# Editing a minibinder against a MarR family regulator

The target was a MarR family winged helix-turn-helix transcriptional regulator.

Target sequence: MSEIFKCQLREHYALWNSINTLYSRWAKERGMTYDSLFVLYAIYYGKGKVCQKEICEEWSMPKQTVNSILKNYEKKGYICFQQKESDKRNKTIRVTEKGQQFADKVIRELERAELSVLQKIGEKDMETLLGINRLLCQYFQEEMERESCIL

Starting binder sequence: SALRRFLESMDEDELEDMIYFTMGWLFFLWMMLRFSGSLSEEEKEEIREDRRVIRDFRKLLYEVLDEKIRRNS

Predicted complex (target, then binder):
């Protein structure tokens, strides 16, 4: 019994990391890193009203990682920083026309593939997957809280 | 805590694998929210809450990894 669960857990992690690696390779072919893909999503859906702090919080990414990615995007001409009057360190990010064209291409391509995968799996199986993920979150949270006065 | 001590027993590669895995998990749930035309606002909020739990776990993963790297440098 426990050996079956250990095998299932290892296979689950391996399959998910294989999917992550596919995303990483896909990004690399377009001059991006795995993490930079998520930053691109944040600025694209943020519609010019996102800052570095919000990106870090949305994806729980280190500040230095996000800053390096944003500086690279600025160097490529994809974004500009706009300084807020009240917060000089929390600049708003504006997507340039060149950045918009790049982001449109990358994100539309990826989301078309993602939607195709979701349609092949089907709504019922996706609902089951969401339910399992919710149980994992619930049980991990309970374990984090059980052993800590702070949590 | 027991969870922190468990994570501290993992090597750097194992911690990096979990950081990688949890990023994919956050992205999966983001995909569900993006393709969520039929989800109720309650269901969407449940997904957002799950993402908050995963983000908190990722903060802990990075804290433990950073401490381990410092000790080994």
């Amino acid at each position: 019994m426990s050996e079956i669960f250990k095998c299932q857990l290892r296979e689950h992690y391996a399959l998910w990391n294989s999917i992550n690696t596919l995303y990483s390779r896909w990004a690399k072919e377009r001059g991006m890193t795995y993490d930079s893909l998520f930053v691109l999503y944040a600025i694209y859906y943020g519609k010019g009203k996102v800052c570095q702090k919000e990106i870090c919080e949305e994806w729980s990414m280190p500040k230095q990682t996000v800053n390096s990615i944003l500086k690279n995007y600025e160097k490529k001409g994809y974004i500009c920083f706009q300084q807020k009057e009240s917060d000089k360190r929390n600049k708003t990010i504006r997507v340039t026309e060149k950045g918009q064209q790049f982001a449109d291409k990358v994100i539309r391509e990826l989301e078309r593939a993602e939607l195709s995968v979701l349609q092949k799996i089907g709504e019922k199986d996706m609902e089951t997957l969401l339910g399992i993920n919710r149980l994992l979150c619930q049980y991990f949270q309970e374990e984090m809280e059980r052993e800590s006065c702070i949590l | 805590s027991a969870l922190r001590r468990f994570l501290e027993s993992m090597d750097e590669d194992e911690l990096e694998d979990m950081i990688y895995f949890t990023m994919g998990w956050l992205f999966f749930l983001w995909m569900m929210l993006r393709f969520s035309g039929s989800l109720s606002e309650e269901e969407k909020e449940e997904i957002r809450e799950d993402r908050r739990v995963i983000r908190d776990f990722r903060k802990l993963l990075y804290e433990v990894l950073d401490e381990k790297i410092r000790r080994n440098s």

All structures were computed, so read every binding effect as a prediction rather than a measurement.

## Contacts along the second and third helices

The first design put leucine in place of Met32 and tyrosine in place of Arg34. The methionine had touched target Leu118, Met126 and Leu130; the arginine had met target Tyr41 and Tyr45 and formed salt bridges with Glu111 and Glu114. As modeled, the pair appeared to impair binding greatly. Leu32 reached only target Leu130, and Tyr34 found no steady partner. Lost packing, lost charge pairing or both could explain this. The starting binder remained the parent sequence, the base for further edits.

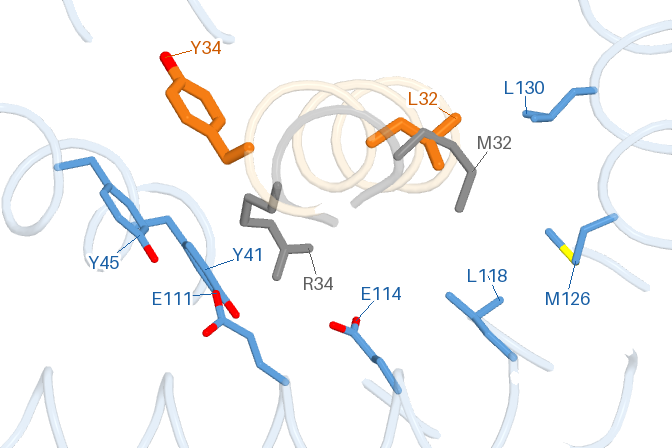
Leucine in place of Met32 and tyrosine in place of Arg34 (old side chains gray, new orange), with target Glu111, Glu114, Leu118 and Leu130 in blue. In every panel, a dashed line is a polar contact in that particular model; the text counts only contacts that most of the models share.

Next came glutamine in place of Tyr62, which had rested on target Pro62. This edit yielded predicted binding about equivalent to the parent sequence's and was not kept. Gln62 made no lasting contact, suggesting that the proline contact was dispensable.

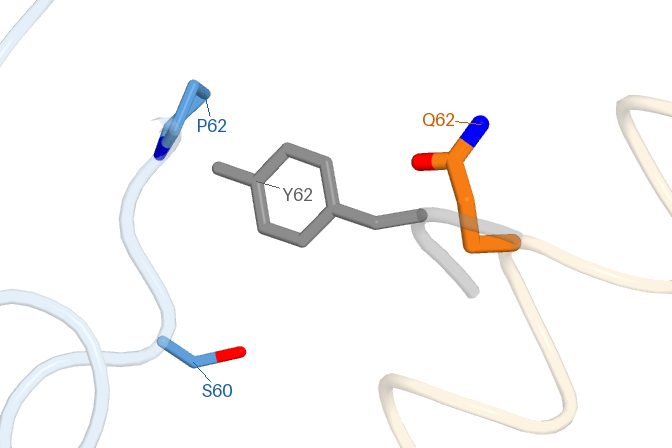
Glutamine in place of Tyr62, near target Ser60 and Pro62.

Valine in place of Met23 came with tyrosine in place of Arg55. The methionine had nestled among target Tyr34, Phe38, Trp59 and Met61, while the arginine had touched target Glu58 and hydrogen-bonded to Glu57 and Ser60. Together, the edits made the binder inferior to the parent sequence in predicted binding. Val23 fell short of target Trp59 and Met61, and Tyr55 lacked the hydrogen bonds; either loss may have mattered.

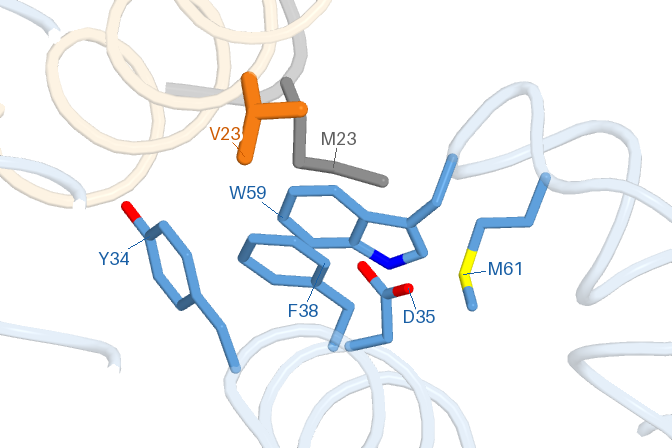
Valine in place of Met23, near target Tyr34, Phe38, Trp59 and Met61.

Another design had asparagine in place of Tyr20 and leucine in place of Trp30. The tyrosine had engaged target Asn17, Asn20, Thr21 and Tyr34, and the tryptophan target Tyr45 and Trp59. This form was predicted to perform worse than the parent sequence. The new asparagine retained only a backbone hydrogen bond to target Asn20, while Leu30 touched target Tyr41 and Trp59. Removing either aromatic side chain plausibly cost useful packing.

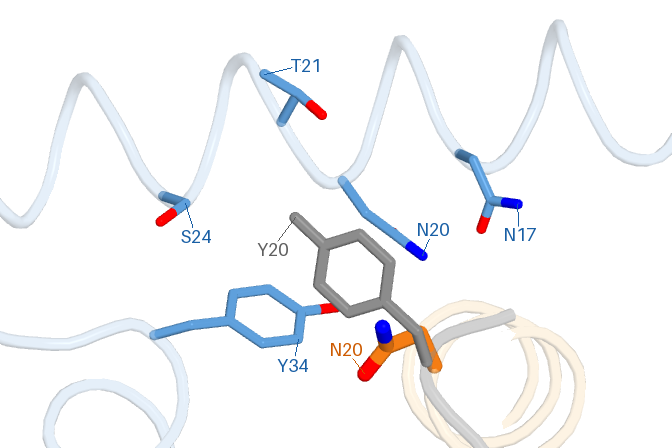
Asparagine in place of Tyr20, near target Asn17, Asn20, Thr21 and Tyr34.

Tryptophan was then tried in place of Ile47, a neighbor of target Leu130. The computed verdict was detrimental. Trp47 still touched that leucine, but the binder's second helix lost a hydrogen bond to target Asn133 and some packing against Leu129 and Leu118. The bulky ring may have nudged that helix out of position.

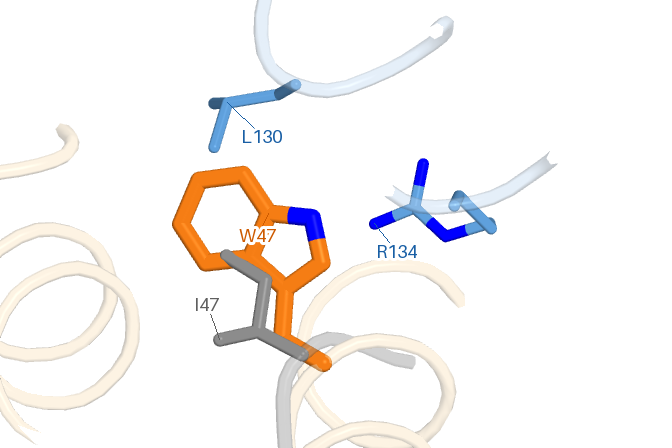
Tryptophan in place of Ile47, near target Leu130 and Arg134.

Leucine in place of Trp25 was paired with valine in place of Arg58. The tryptophan had hydrogen-bonded to target Asn133 and lain against Leu136 and Cys137; the arginine had bonded to the target backbone at Trp59 and Ser60. With these edits, binding was expected to be far poorer. The binder could not be placed reliably, leaving no contacts to interpret, though neither new side chain could donate a hydrogen bond.

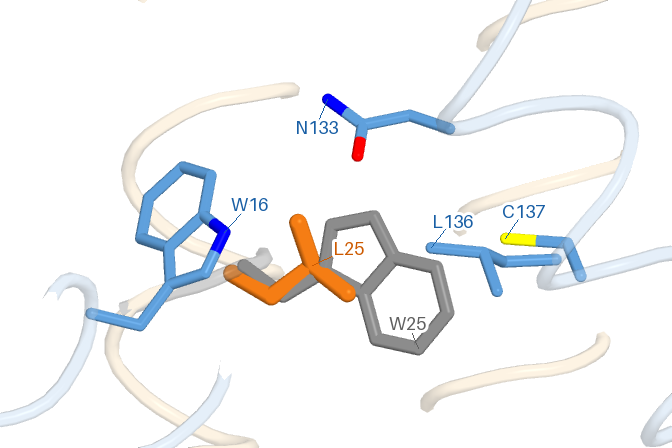
Leucine in place of Trp25, near target Trp16, Asn133, Leu136 and Cys137.

## The binding face of the second helix

The next design put proline in place of Met31, which had touched target Glu114 and Leu118, and isoleucine in place of Met32, which had touched target Leu118, Met126 and Leu130. In the model, this appeared to impair binding. Neither replacement reached target Leu118, and binder Arg34 lost its salt bridge to target Glu114. Shorter reach or helix distortion by proline could have been responsible.

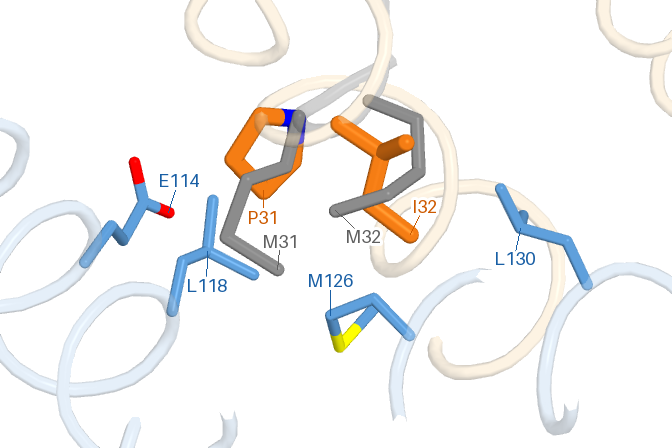
Proline in place of Met31 and isoleucine in place of Met32, near target Glu114, Leu118, Met126 and Leu130.

Tyrosine in place of Asp17, which had only grazed target Asn17, accompanied methionine in place of Arg34, the partner of target Glu111 and Glu114. These edits yielded a looser predicted binder. Tyr17 made a backbone hydrogen bond to target Asn17, but Met34 touched only target Tyr45, and binder Tyr20 and Trp25 lost hydrogen bonds. The missing positive charge was again a plausible cause, though never tested alone.

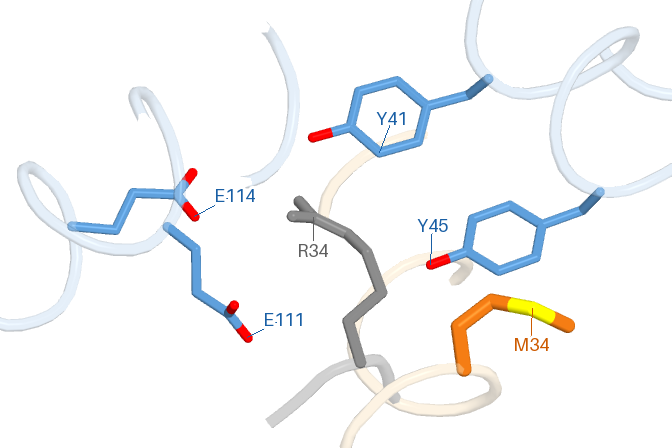
Methionine in place of Arg34, near target Tyr41, Tyr45, Glu111 and Glu114.

Glutamate in place of Met23 was combined with methionine in place of Leu29. Met23 had occupied the pocket lined by target Tyr34, Phe38, Trp59 and Met61, whereas Leu29 had merely brushed target Leu130. The pair was predicted to make the binder far inferior to the parent sequence. No trustworthy bound arrangement emerged. Burying a charge among nonpolar side chains is costly, making glutamate the likelier, though unproven, cause.

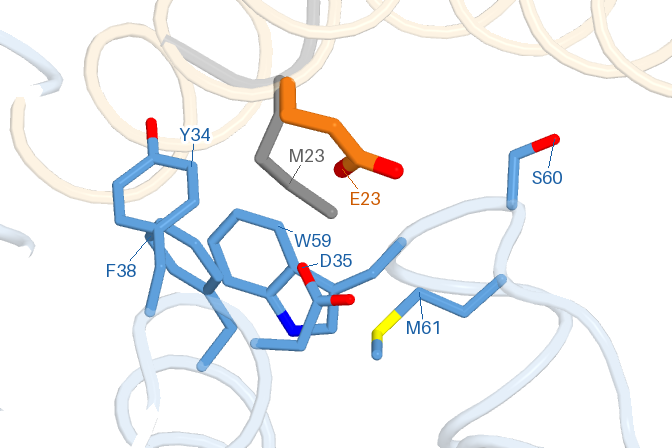
Glutamate in place of Met23, overlaid on the parent sequence's pose near target Tyr34, Phe38, Trp59 and Met61.

Methionine went in place of Gly24, whose backbone had hydrogen-bonded to target Tyr34. This form performed worse than the parent sequence in the predictions. Met24 touched target Trp16, Ile19, Asn20, Tyr23 and Tyr34, yet binder Tyr20 and Trp25 lost hydrogen bonds. The added side chain probably crowded a close approach between helices, gaining contacts at its neighbors' expense.

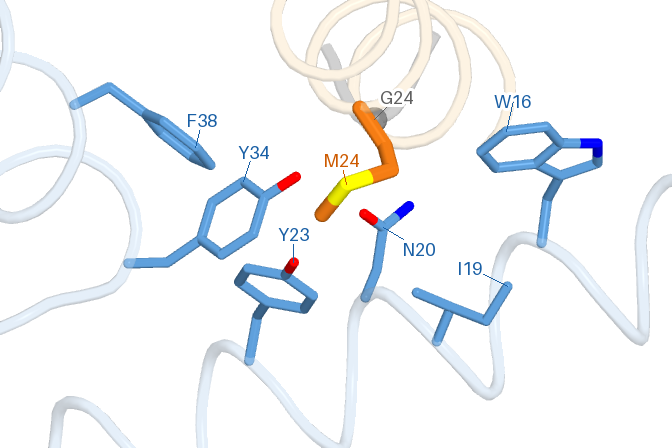
Methionine in place of Gly24, near target Trp16, Ile19, Asn20, Tyr23 and Tyr34.

Phenylalanine was tried in place of Trp30, which had leaned on target Tyr45 and Trp59. The predicted effect was beneficial, and this design became the parent sequence. Phe30 kept those partners and added target Tyr41, suggesting that the smaller ring fitted this aromatic cluster better. The earlier leucine had also reached target Tyr41, but had given up Tyr45.

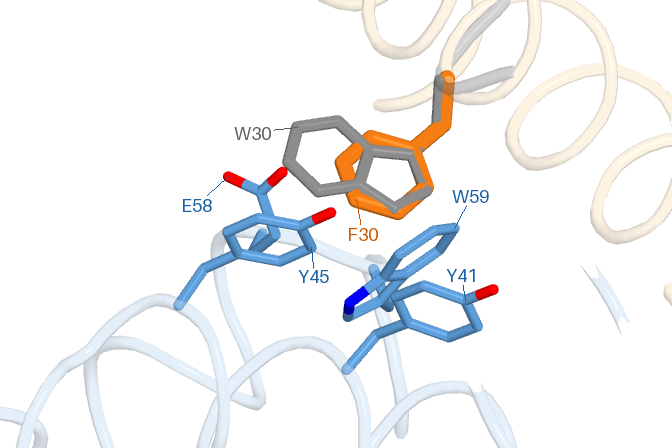
Phenylalanine in place of Trp30, near target Tyr41, Tyr45 and Trp59.

## Around the third helix

Arginine went in place of Leu60, which had no regular contact with the target. With this edit, binding was expected to be comparable, and the parent sequence stayed unchanged. Arg60 found no steady partner either, so the position probably contributed little.

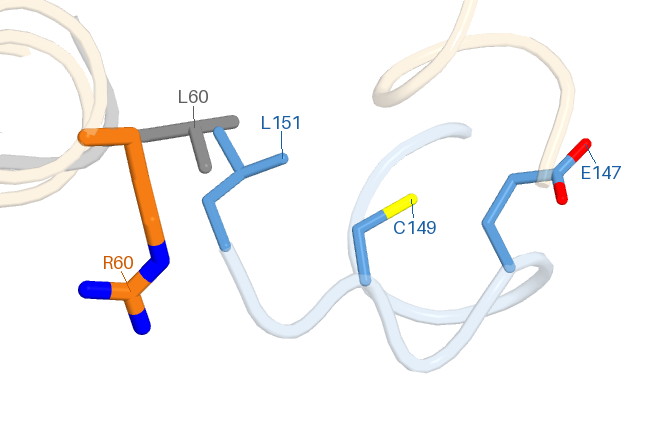
Arginine in place of Leu60, with target Glu147, Cys149 and Leu151.

The following design had arginine in place of Glu46, which had lain against target Arg134. The modeled charge reversal appeared to leave binding essentially unaffected and was not retained. Arg46 still touched that arginine despite their like charges, perhaps because flexibility and surrounding water softened the repulsion.

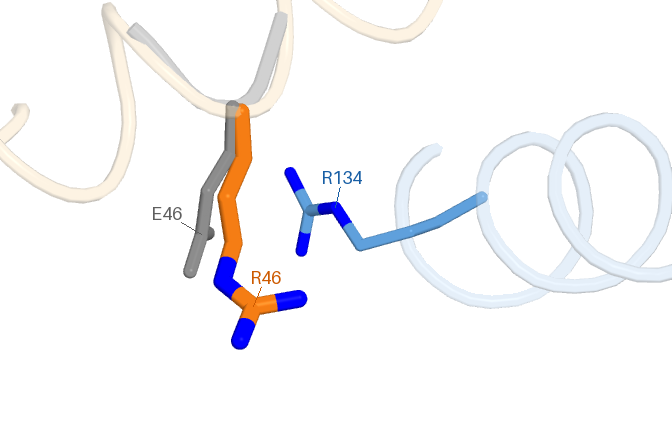
Arginine in place of Glu46, near target Arg134.

Alanine was put in place of Arg51, which had formed a salt bridge with target Glu58. This edit yielded a binder predicted to hold the target more loosely. Ala51 had no stable contact, and a new hydrogen bond from binder Ser38 to target Glu123 apparently did not compensate. Because the edit stood alone, it pointed fairly directly to a useful salt bridge.

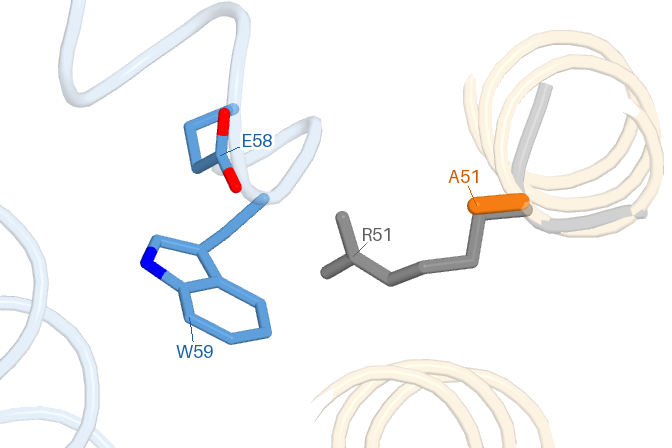
Alanine in place of Arg51, near target Glu58 and Trp59.

Asparagine in place of Tyr20 returned, now with asparagine in place of Arg55. The tyrosine had contacted target Asn17, Asn20, Thr21 and Tyr34, and the arginine target Glu58 and Ser60. In predicted binding, these edits made the binder inferior to the parent sequence. Asn55 hydrogen-bonded to the arginine's former partners, but binder Asn20 again kept only its backbone bond. This recurrence cast suspicion on losing the tyrosine, without isolating it.

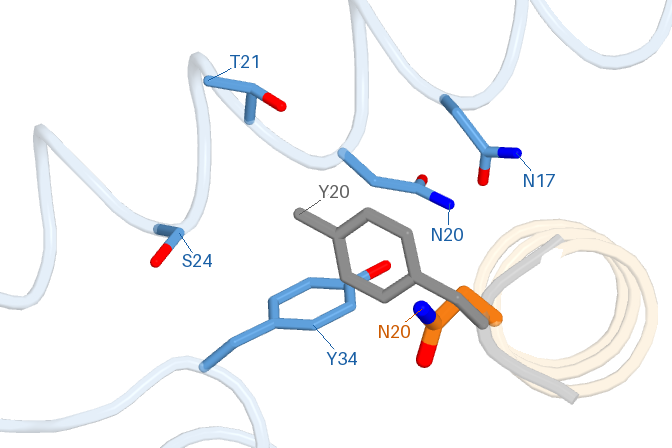
Asparagine in place of Tyr20, with target Asn17, Asn20, Thr21 and Tyr34.

## The amino terminus, aromatic pocket and rim

Asparagine went in place of Ser1, which had hydrogen-bonded to target Glu147. This form was predicted to perform on a par with the parent sequence and was set aside. Asn1 bonded instead to the backbone of target Met144, presumably an even trade at a flexible chain end.

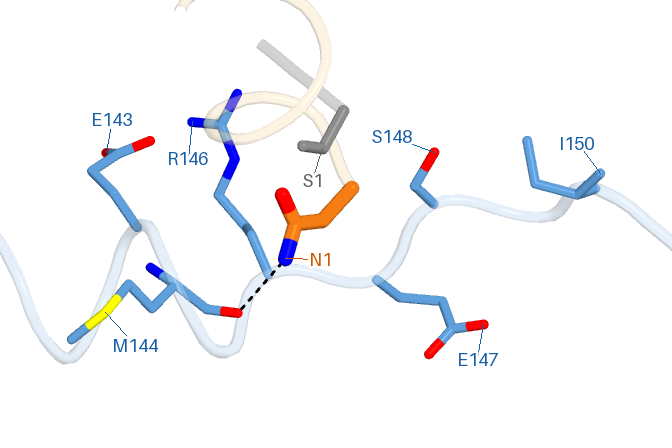
Asparagine in place of Ser1, near target Met144 and Glu147.

Phenylalanine in place of Leu3 came with histidine in place of Phe27. Leu3 had touched target Met144, and Phe27 had sat among target Tyr23, Phe38, Tyr41, Trp59 and Leu110. The computed verdict was beneficial, and both edits entered the parent sequence. Phe3 spread across target Phe140, Glu143 and Met144, while His27 stayed in the aromatic pocket and hydrogen-bonded to target Tyr34 and Tyr41. Broader packing, the new polar bonds or both may have supplied the gain.

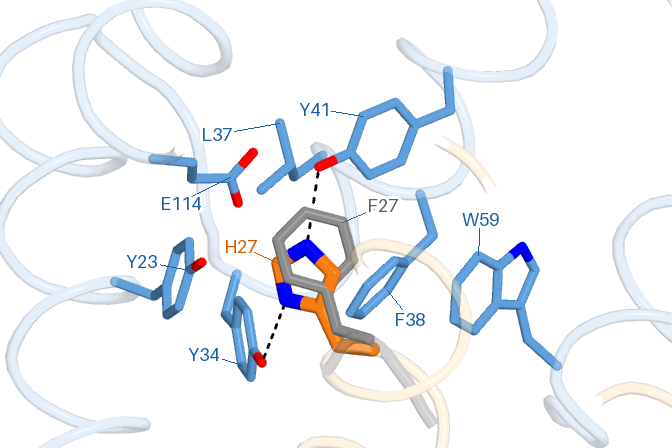
Histidine in place of Phe27, near target Tyr23, Tyr34, Phe38 and Tyr41.

Aspartate in place of Ser36 was paired with lysine in place of Asp56. The serine had lacked a steady partner, and the aspartate had only skimmed target Met144. With both edits, binding was expected to be comparable, and neither was kept. Neither new residue engaged the target consistently, which likely explained the indifference.

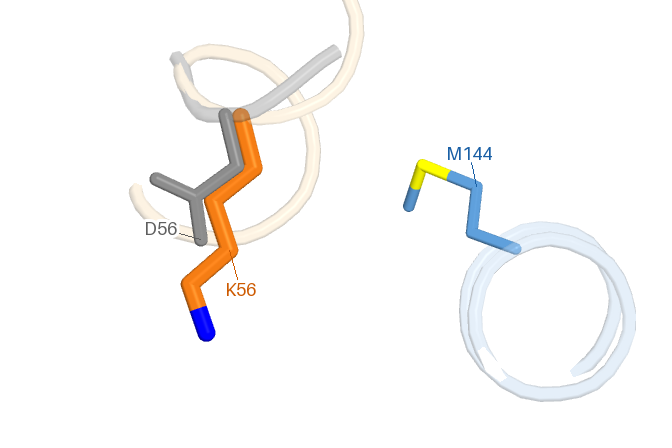
Lysine in place of Asp56, with target Met144.

## The whole interface

The best design carried phenylalanine in place of Leu3, histidine in place of Phe27 and phenylalanine in place of Trp30. It was predicted to bind far better than the starting binder, with a confidently modeled interface.

Final binder sequence: SAFRRFLESMDEDELEDMIYFTMGWLHFLFMMLRFSGSLSEEEKEEIREDRRVIRDFRKLLYEVLDEKIRRNS

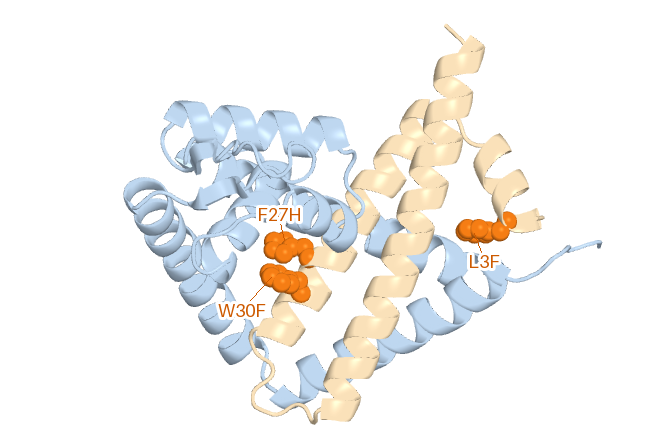
The final complex, with the target pale blue, the binder pale orange and side chains differing from the start as orange spheres.

The predictions favored a largely nonpolar second helix with well-placed polar groups. The clearest evidence supported phenylalanine at binder position 30, against target Tyr41, Tyr45 and Trp59, and glycine at 24. On the third helix, it supported isoleucine at 47 and arginine at 51, opposite target Glu58. Phenylalanine at binder position 3 and a hydrogen-bonding histidine at 27 were favored as a pair.

Combined edits suggested, less firmly, keeping the binder's hydrogen-bonding aromatics at 20 and 25, long nonpolar methionines at 23, 31 and 32, arginine at 34 for target Glu111 and Glu114, and arginines at 55 and 58 for the target backbone. Binder positions 1, 36, 46, 56, 60 and 62 tolerated the edits tried. The predictions argued against bulk at 24 or 47, removing the salt bridge at 51 and, more tentatively, burying a charge at 23 or putting proline in the second helix.